# Substitutions in a nanobody against an iron-sulfur cluster assembly accessory protein

The target is an iron-sulfur cluster assembly accessory protein from Alphaproteobacteria.

Target sequence: MQVESVTLSDSAVRRISRILSKEPEGTSLRVSVEGGGCSGFQYKYDLVREAPADEDLVLASGEAKVLIDSISLQYLEGSQIDFVDDLMGQSFQIRNPNATASCGCGTSFSI

Starting nanobody, numbered sequentially: DVQLVESGGGLVQPGGSLRLSCAASESISSKYPSAWYRQGPGEQRELVAVIFRRGSTDYADSVKGRFTISRDNAKNMVYLLMSNLRPEDTAVYYCNRGLNGPWGQGTQVTVSS

Folding the sequences together gives this model.
Amino acid sequence: MQVESVTLSDSAVRRISRILSKEPEGTSLRVSVEGGGCSGFQYKYDLVREAPADEDLVLASGEAKVLIDSISLQYLEGSQIDFVDDLMGQSFQIRNPNATASCGCGTSFSI
Amino acid sequence: DVQLVESGGGLVQPGGSLRLSCAASESISSKYPSAWYRQGPGEQRELVAVIFRRGSTDYADSVKGRFTISRDNAKNMVYLLMSNLRPEDTAVYYCNRGLNGPWGQGTQVTVSS
């Protein structure tokens, strides 16, 4: 059986649900890829209030809703979106099996 | 909803240049990336260039330094400028913003001496 192309950890679901609970109804978290950064590519996160497009991957778990466009998805295939709260601070972390390196800041990766 | 039409292909000698264009039937949201793919005879479709939501770009290694993707949101256009063309660039080129939807007709690029 093939698994979903991107998943949310339990901690990510809880954090996203809390963030979205403070937003107007219909708000989703958009996760996308950009070029650049110290490792070649970057993850970006935006709160958006539009309906998903047909080409978006929609991750819904509980009250968490995450949108990923089809081109960014090619870079994120097989990844888990996690939320980490440790001594370094609080951040979303993307555990990307396709990434060969990540920047110290945790927002950049290379393939 | 959105219809994409590729144009600008043709026959060109090695070392030559072409600019491909991608017209869309509706205004394209800046929140969606655009890409060019190509497919040679008997080959699988491969990603050639992408322009991401915020304007950054990425290229296949085989075309880095020779191809440039750009877009003009006001004109609802995406372009691929191809320079220093080689025979191995011969392919049908497709503009795409969709997941796995039907591919359009594409535009043929043939590089031959």
């Amino acid at each position: 059986m093939q698994v979903e192309s991107v998943t949310l950890s339990d901690s990510a679901v809880r954090r996203i649900s809390r963030i979205l609970s403070k937003e107007p109804e219909g708000t989703s978290l958009r996760v996308s890829v950009e070029g650049g950064g110290c490792s070649g590519f970057q993850y970006k996160y935006d709160l958006v209030r539009e309906a998903p497009a047909d080409e978006d991957l929609v991750l819904a778990s509980g009250e968490a809703k995450v949108l990923i466009d089809s081109i960014s998805l090619q870079y994120l295939e097989g990844s888990q979106i996690d939320f980490v709260d440790d001594l370094m601070g609080q951040s979303f972390q993307i555990r990307n099996p396709n990434a060969t390196a990540s920047c110290g800041c945790g927002t950049s990766f290379s393939i | 909803d959105v219809q994409l039409v590729e144009s600008g292909g043709g026959l060109v000698q090695p070392g030559g240049s072409l600019r491909l264009s991608c017209a869309a039937s509706e205004s394209i949201s800046s929140k969606y990336p655009s890409a060019w793919y190509r497919q040679g005879p008997g080959e699988q479709r491969e990603l050639v260039a992408v322009i991401f939501r915020r304007g950054s770009t990425d290229y296949a290694d085989s075309v880095k330094g020779r191809f440039t993707i750009s877009r003009d949101n006001a004109k609802n256009m995406v372009y691929l400028l191809m320079s220093n063309l080689r025979p191995e660039d011969t392919a049908v080129y497709y503009c795409n913003r969709g997941l796995n939807g039907p591919w359009g007709q594409g535009t043929q690029v043939t590089v031959s001496s």

All structures and binding outcomes here are predictions, untested by experiment.

## P33T, S56R, D58N and G101T

Binder P33 rests against target D69 and I71, S56 hydrogen-bonds to target E34 and G35, and D58 meets target F41 and Y75. G101 has no stable partner. How do these substitutions change affinity?

They probably lower it sharply, so the starting design remains the running best. No reliable complex emerges. Arginine may be too long for serine's close fit, but the other substitutions could also contribute.

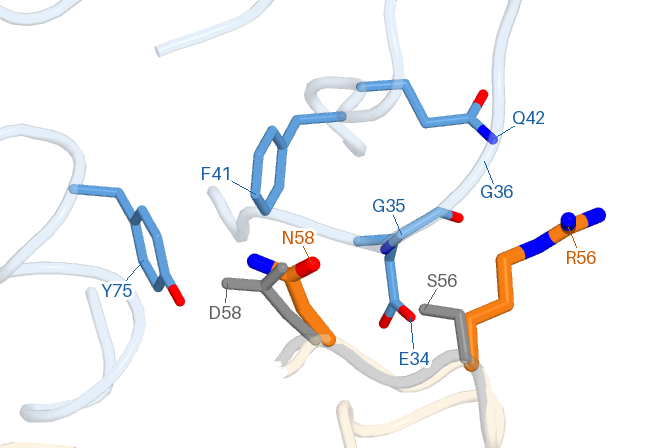
S56R and D58N near target E34, G35 and F41, with old side chains gray, new ones orange and target residues blue. Here and below, any dashes link polar atoms that lie close in one sampled model; only those that persist from model to model count as bonds in the text.

## K31R and P33G

In CDR1, K31 forms a salt bridge with target E50, while P33 leans on target D69 and I71. Does this pair leave affinity intact?

Predicted affinity actually increases, making this the running best. R31 lies against target E50 and hydrogen-bonds to the target's A51 backbone. G33 only grazes proline's former partners. Binder F52 gains contact with target I71, while binder D58 loses its bond to target Y75. Removing the proline ring may let the surfaces settle differently, though neither substitution is tested alone.

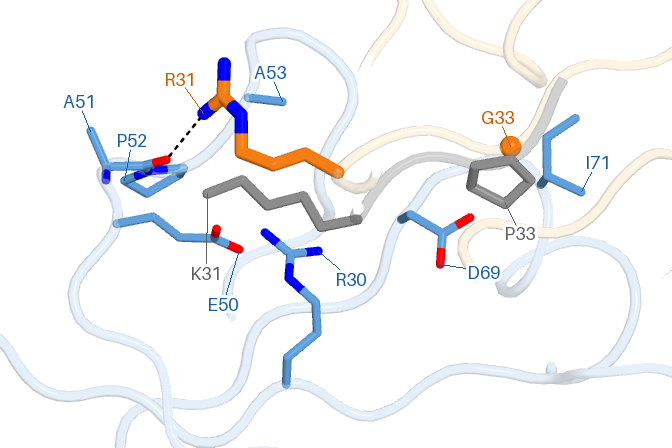
K31R and P33G near target E50, A51, D69 and I71.

## G98S and L99E

In CDR3, G98 brushes target S70, I71 and Q74, and L99 rests on target Q74. Is binding preserved in this variant?

Yes, predicted binding is essentially preserved, and the running best stands. S98 skims target S70. E99 keeps the Q74 contact despite approaching negatively charged target E77, suggesting that position 99 need not be hydrophobic.

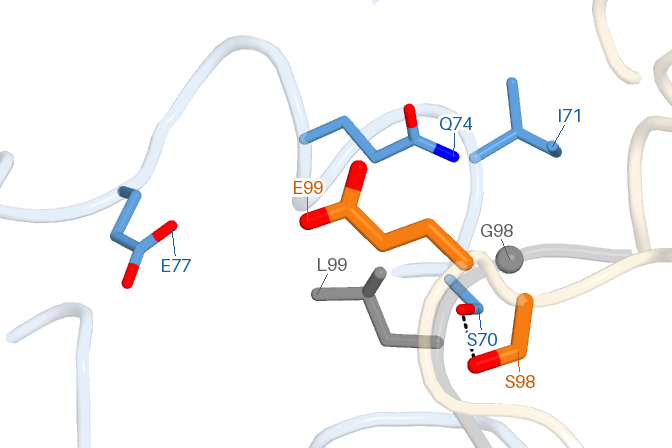
G98S and L99E near target S70, Q74 and E77.

## R53K, R54T, D58E and R97P

Binder R53 and R54 both form salt bridges with target D46. D58 contacts target F41, and R97 pairs with target E55. Does this variant improve on the running best?

No, predicted binding declines steeply, and it is discarded. Its placement is uncertain, but threonine and proline remove positive charges facing acidic residues, a plausible cost.

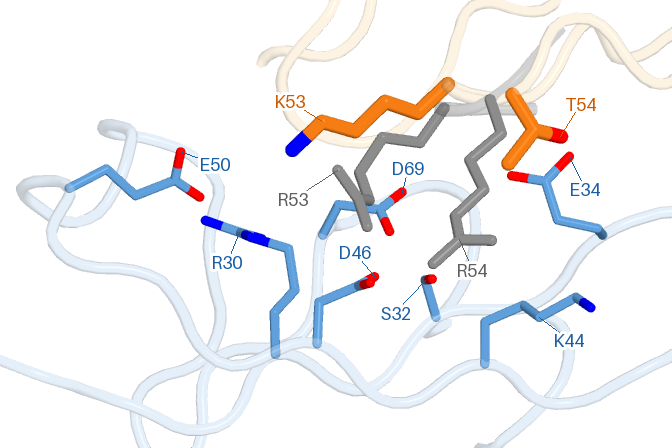
R53K and R54T overlaid on the earlier pose, near target E34 and D46.

## G33I

Binder G33 lightly touches target D69 and I71. Would isoleucine be a gain or a loss for binding?

A large predicted loss, so glycine stays. No dependable pose is found. A branched side chain may crowd the target or disturb the shape of CDR1.

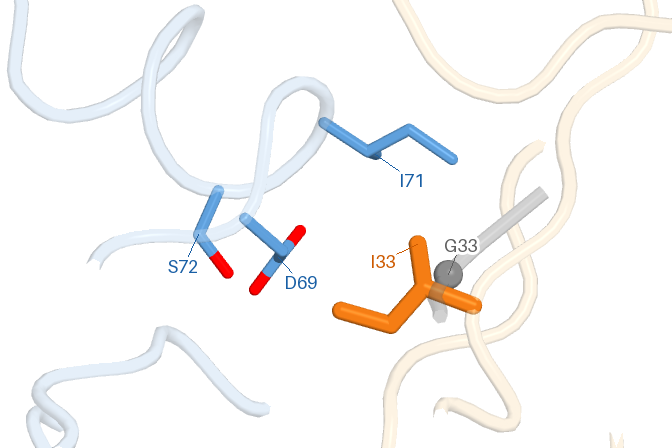
G33I beside target D69 and I71.

## Y32N, F52L, G98P and N100T

Binder F52 nestles among target V33, E34, G35, F41, I71 and Y75. Y32 grazes target A53, G98 skims the target helix around I71, and N100 hydrogen-bonds to the target's E55 backbone. Do these substitutions strengthen or weaken the complex?

They weaken it greatly in the prediction and are dropped. With no trustworthy pose, losing the broad F52 ring is only one suspect, alongside proline constraining CDR3.

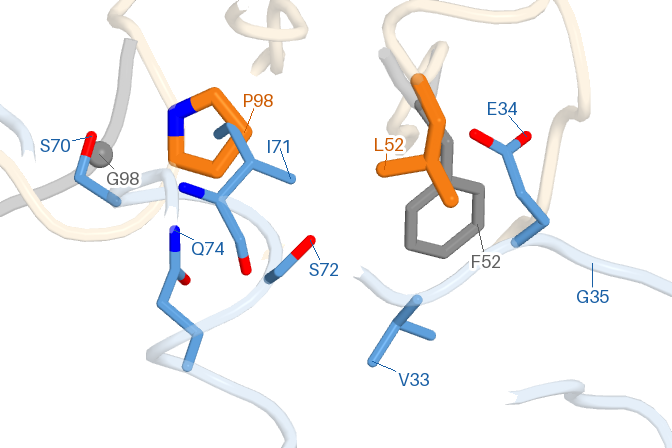
F52L and G98P overlaid on the earlier pose, near target V33, E34 and I71.

## G33T and R54K

Binder G33 sits by target D69 and I71. R54 contacts target E34 and bridges to target D46, close to positively charged target K44. How does this pair change affinity?

It probably lowers it greatly, and neither is kept. The pose is unresolved. Lysine preserves the charge, so suspicion falls on threonine, which branches like the isoleucine tried at 33.

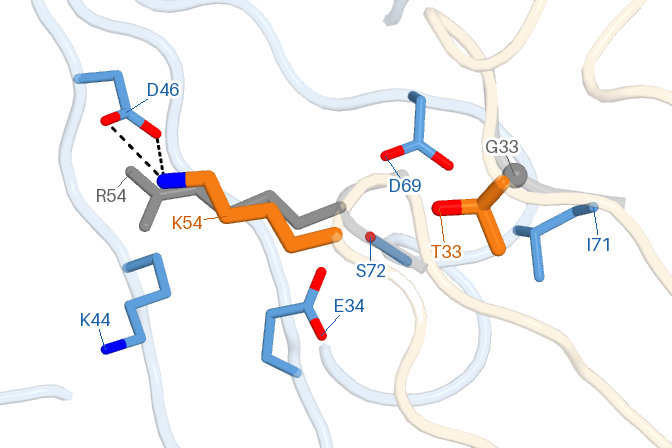
G33T and R54K near target I71, E34 and D46.

## G33F

Binder G33 offers no side chain to neighboring target D69 and I71. Does phenylalanine leave affinity intact?

No, predicted affinity plummets, and glycine remains. No convincing complex forms, which suggests that bulk here is costly even when it could meet a hydrophobic partner.

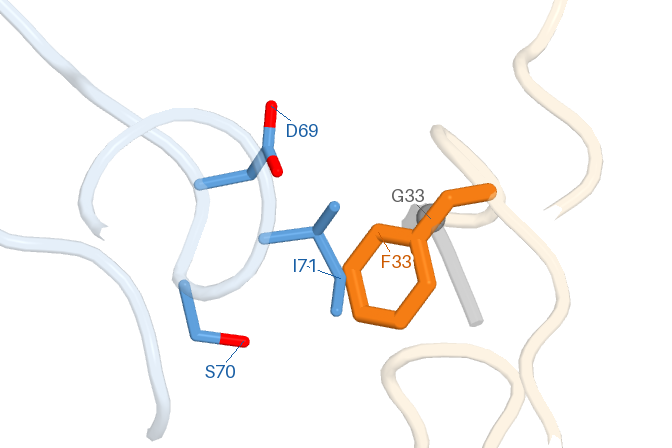
G33F beside target D69, S70 and I71.

## D58N, N96I, G98S and L99E

Binder D58 lies against target F41, N96 and G98 graze target I71, and L99 meets target Q74. Is binding preserved in this variant?

Predicted binding is preserved and improved, and all four enter the running best. N58 and E99 keep their predecessors' contacts, I96 brushes target I71 and Q74, and S98 meets target E55. Since G98S with L99E was neutral, the benefit may involve removing charge beside target F41 or adding hydrophobicity near target I71.

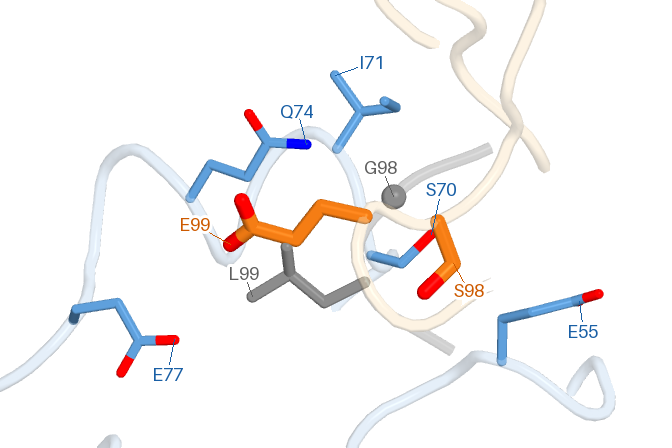
G98S and L99E near target E55, Q74 and E77.

## F52L and G55D

Binder F52 spans the target patch around V33, F41 and Y75, while G55 just reaches target E34. Does this variant bind better than the running best?

No, predicted binding falls drastically, and it is set aside. No credible pose emerges. Leucine may underfill the aromatic site, though aspartate's share of the loss is unknown.

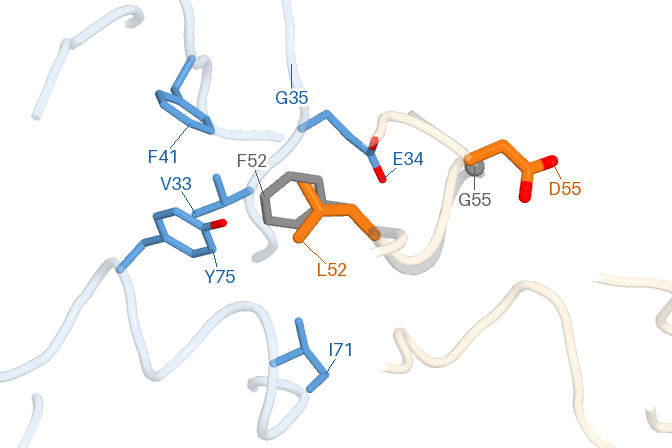
F52L and G55D near target E34, F41 and Y75.

## R54S, S56R, N58I and I96L

Binder R54 bridges to target D46, and S56 hydrogen-bonds to target E34 and G35. N58 contacts target F41, and I96 skims target I71 and Q74. Would this set be a gain or a loss?

A heavy predicted loss, leaving the running best unchanged. Its position on the target is unclear. Losing the charge at 54 and crowding position 56 are both plausible causes.

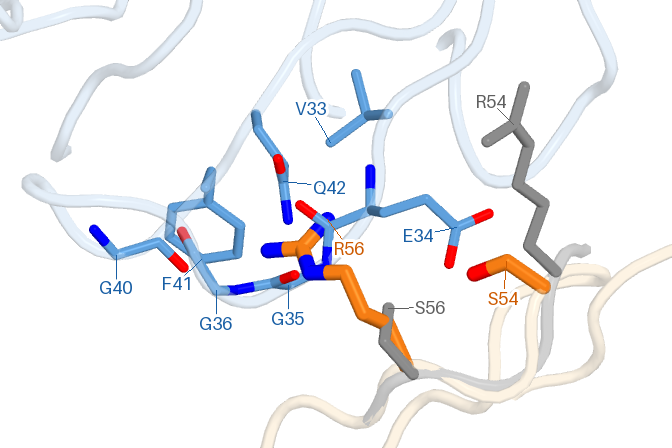
R54S and S56R overlaid on the earlier pose, near target E34 and G35.

## S29D

Binder S29, in CDR1, makes no lasting target contact. Does aspartate strengthen or weaken the complex?

It strengthens the modelled complex and joins the running best. D29 has no steady partner either, although binder R31 gains contact with target A53. The effect may be indirect, as the contacts do not clearly explain it.

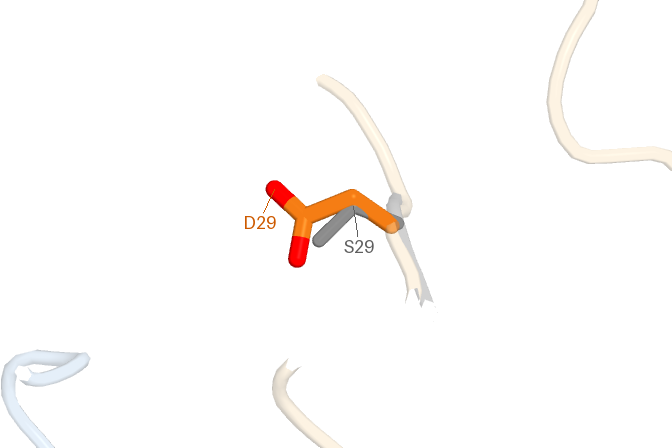
S29D, with no target residue close enough to draw.

## F52S, R53Y, S56Y and R97T

Binder F52 covers the target patch around F41, and R53 bonds to target S32 and D46. S56 bonds to target E34 and G35, and R97's backbone to target S70. How does this set change affinity?

It probably lowers it severely and is not retained. No reliable pose remains. An aromatic anchor, a salt bridge and a small hydrogen-bonding residue go together, so none can be singled out.

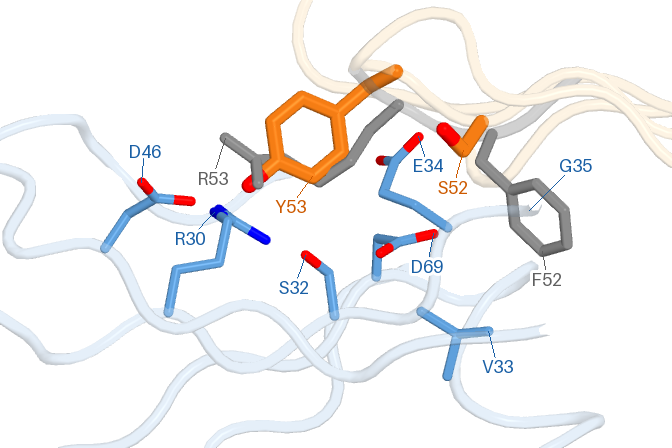
F52S and R53Y overlaid on the earlier pose, near target S32, V33 and D46.

## F52L and G55Q

Binder F52 reaches from target V33 to Y75, and G55 brushes target E34. Does this pair leave affinity intact?

No, predicted affinity drops, so the running best holds. L52 keeps target V33, E34 and Y75 but loses G35, F41 and I71, while Q55 only grazes target E34. Leucine apparently cannot cover the surface that the ring does.

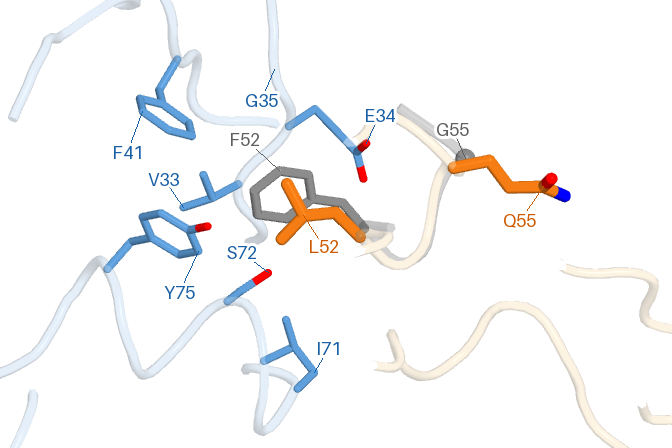
F52L and G55Q near target V33, E34, F41 and Y75.

## R31I, Y32L, R54K and T57L

Binder R31 contacts target E50, A51 and A53, and Y32 skims target A53 and D69. R54 bridges to target D46, and T57 brushes target G35. Is binding preserved in this variant?

No, predicted binding is greatly reduced, and the set is rejected. The pose is uncertain. Isoleucine cannot offer arginine's polar interactions, which may explain part of the loss.

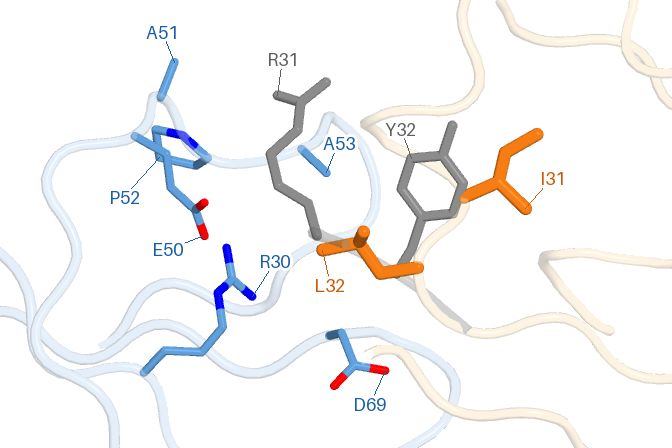
R31I and Y32L overlaid on the earlier pose, near target E50, A51 and A53.

## G33F and E99N

Binder G33 lightly meets target D69 and I71, and E99 rests on target Q74. Does this variant improve on the running best?

No, predicted binding declines sharply, and neither is adopted. F33 contacts target I71, N99 meets target E55, and binder R31 gains a salt bridge with target E50. However, R31 loses target A53, and binder R53 loses target S32 and D69. Accommodating the ring may displace its neighbors.

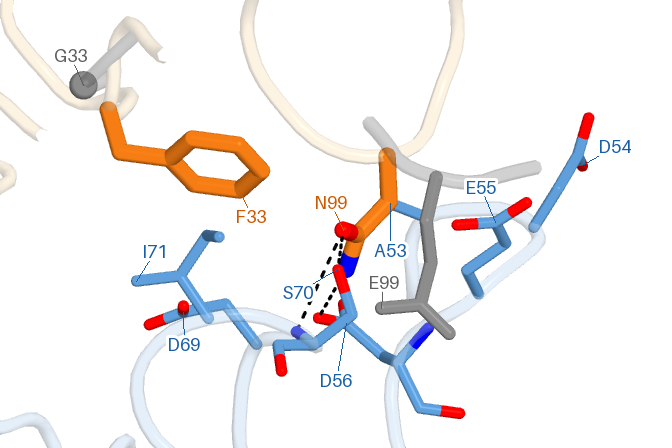
G33F and E99N near target I71 and E55, with the old binder overlaid on the new pose.

## R54K and G55D

Binder R54 bonds to target E34 and D46 but lies against like-charged target K44. G55 grazes target E34. Would this pair be a gain or a loss?

A predicted gain, and it becomes the running best. K54 keeps the backbone hydrogen bond to target E34 and the salt bridge to D46 while clearing K44, possibly easing repulsion. D55 still only brushes target E34, and binder E99 moves near like-charged target E77. Credit cannot be divided, but the earlier losses involving these substitutions probably depended on their companions.

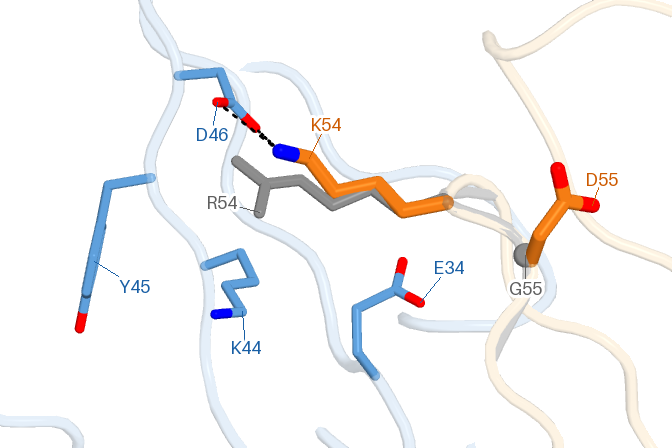
R54K and G55D near target E34, K44 and D46.

## F52Q, R53K, T57S and S98G

Binder F52 fills the target patch around F41, and R53 bonds to target S32 and D46. T57 skims target G35, and S98 contacts target E55. Do these substitutions strengthen or weaken the complex?

They are predicted to weaken it substantially and are left out. No dependable pose results. Polar glutamine seems ill-suited to a largely hydrophobic site, and lysine may not reproduce arginine's bonds at 53.

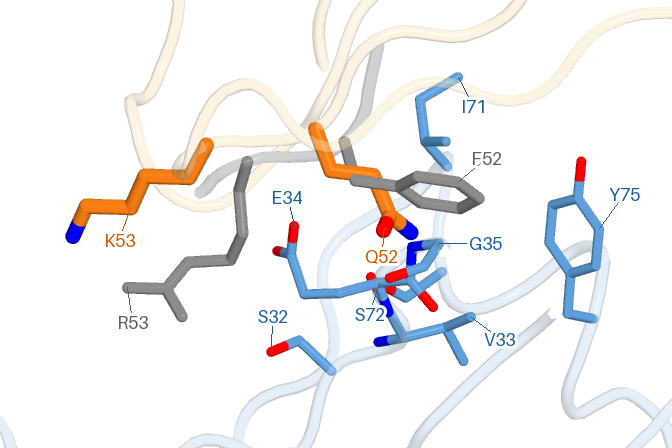
F52Q and R53K overlaid on the earlier pose, near target S32, V33 and Y75.

## K54N and R97K

Binder K54 forms a salt bridge with target D46. R97 forms one with target E55 and bonds through its backbone to target S70. How does this pair change affinity?

It probably lowers it steeply, so the running best stays. K97 retains those interactions, whereas N54 hydrogen-bonds to target E34 but loses D46. Binder R31 and R53 also shift their contacts. The missing salt bridge is the likeliest cause, though it is not isolated.

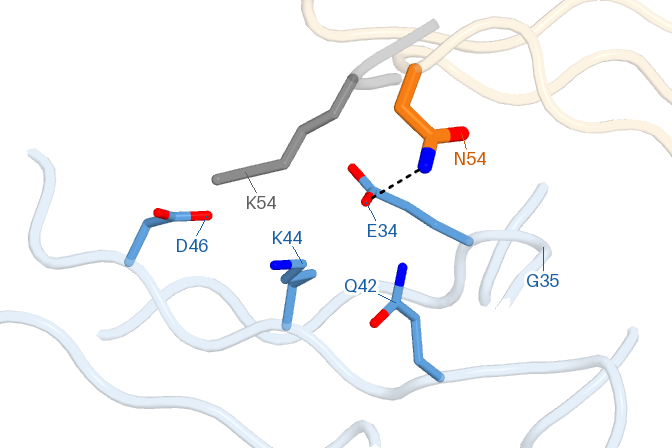
K54N near target E34 and D46.

## What the target wants from a binder

The best design carries S29D, K31R, P33G, R54K, G55D, D58N, N96I, G98S and L99E. Its interface is confidently modelled, and its predicted binding is far better than at the start.

Final sequence: DVQLVESGGGLVQPGGSLRLSCAASESIDSRYGSAWYRQGPGEQRELVAVIFRKDSTNYADSVKGRFTISRDNAKNMVYLLMSNLRPEDTAVYYCIRSENGPWGQGTQVTVSS

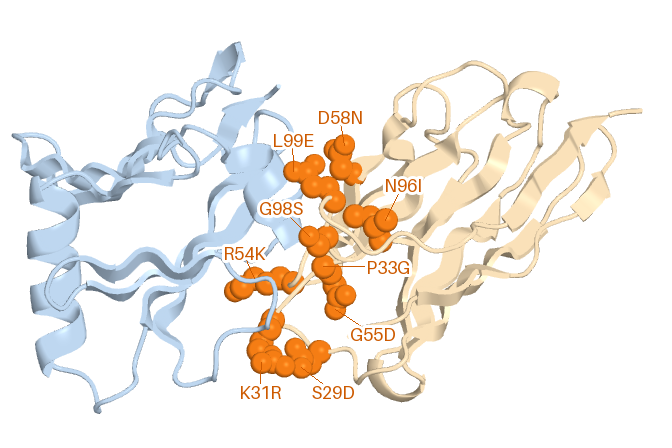
The final complex, with the target pale blue, the binder pale orange and substituted side chains as orange spheres.

The predictions favor an interface centered on CDR2. Binder F52 supplies an aromatic ring to the target's V33, F41, I71 and Y75 patch. R53 and K54 present positive charges to target D46, small polar S56 bonds to target E34 and G35, and neutral N58 rests on target F41.

Around this center, the favored binder has R31 at the target's E50 to A53 loop, Y37 bonding to target Q74, and a positive residue at 97 facing target E55. Glycine suits position 33, and aspartate helps at 29 without steady contact.

The clearest thing to avoid is a bulky or branched side chain at 33. Replacing F52, neutralizing 54 and enlarging 56 also accompany predicted losses every time, although always alongside other substitutions.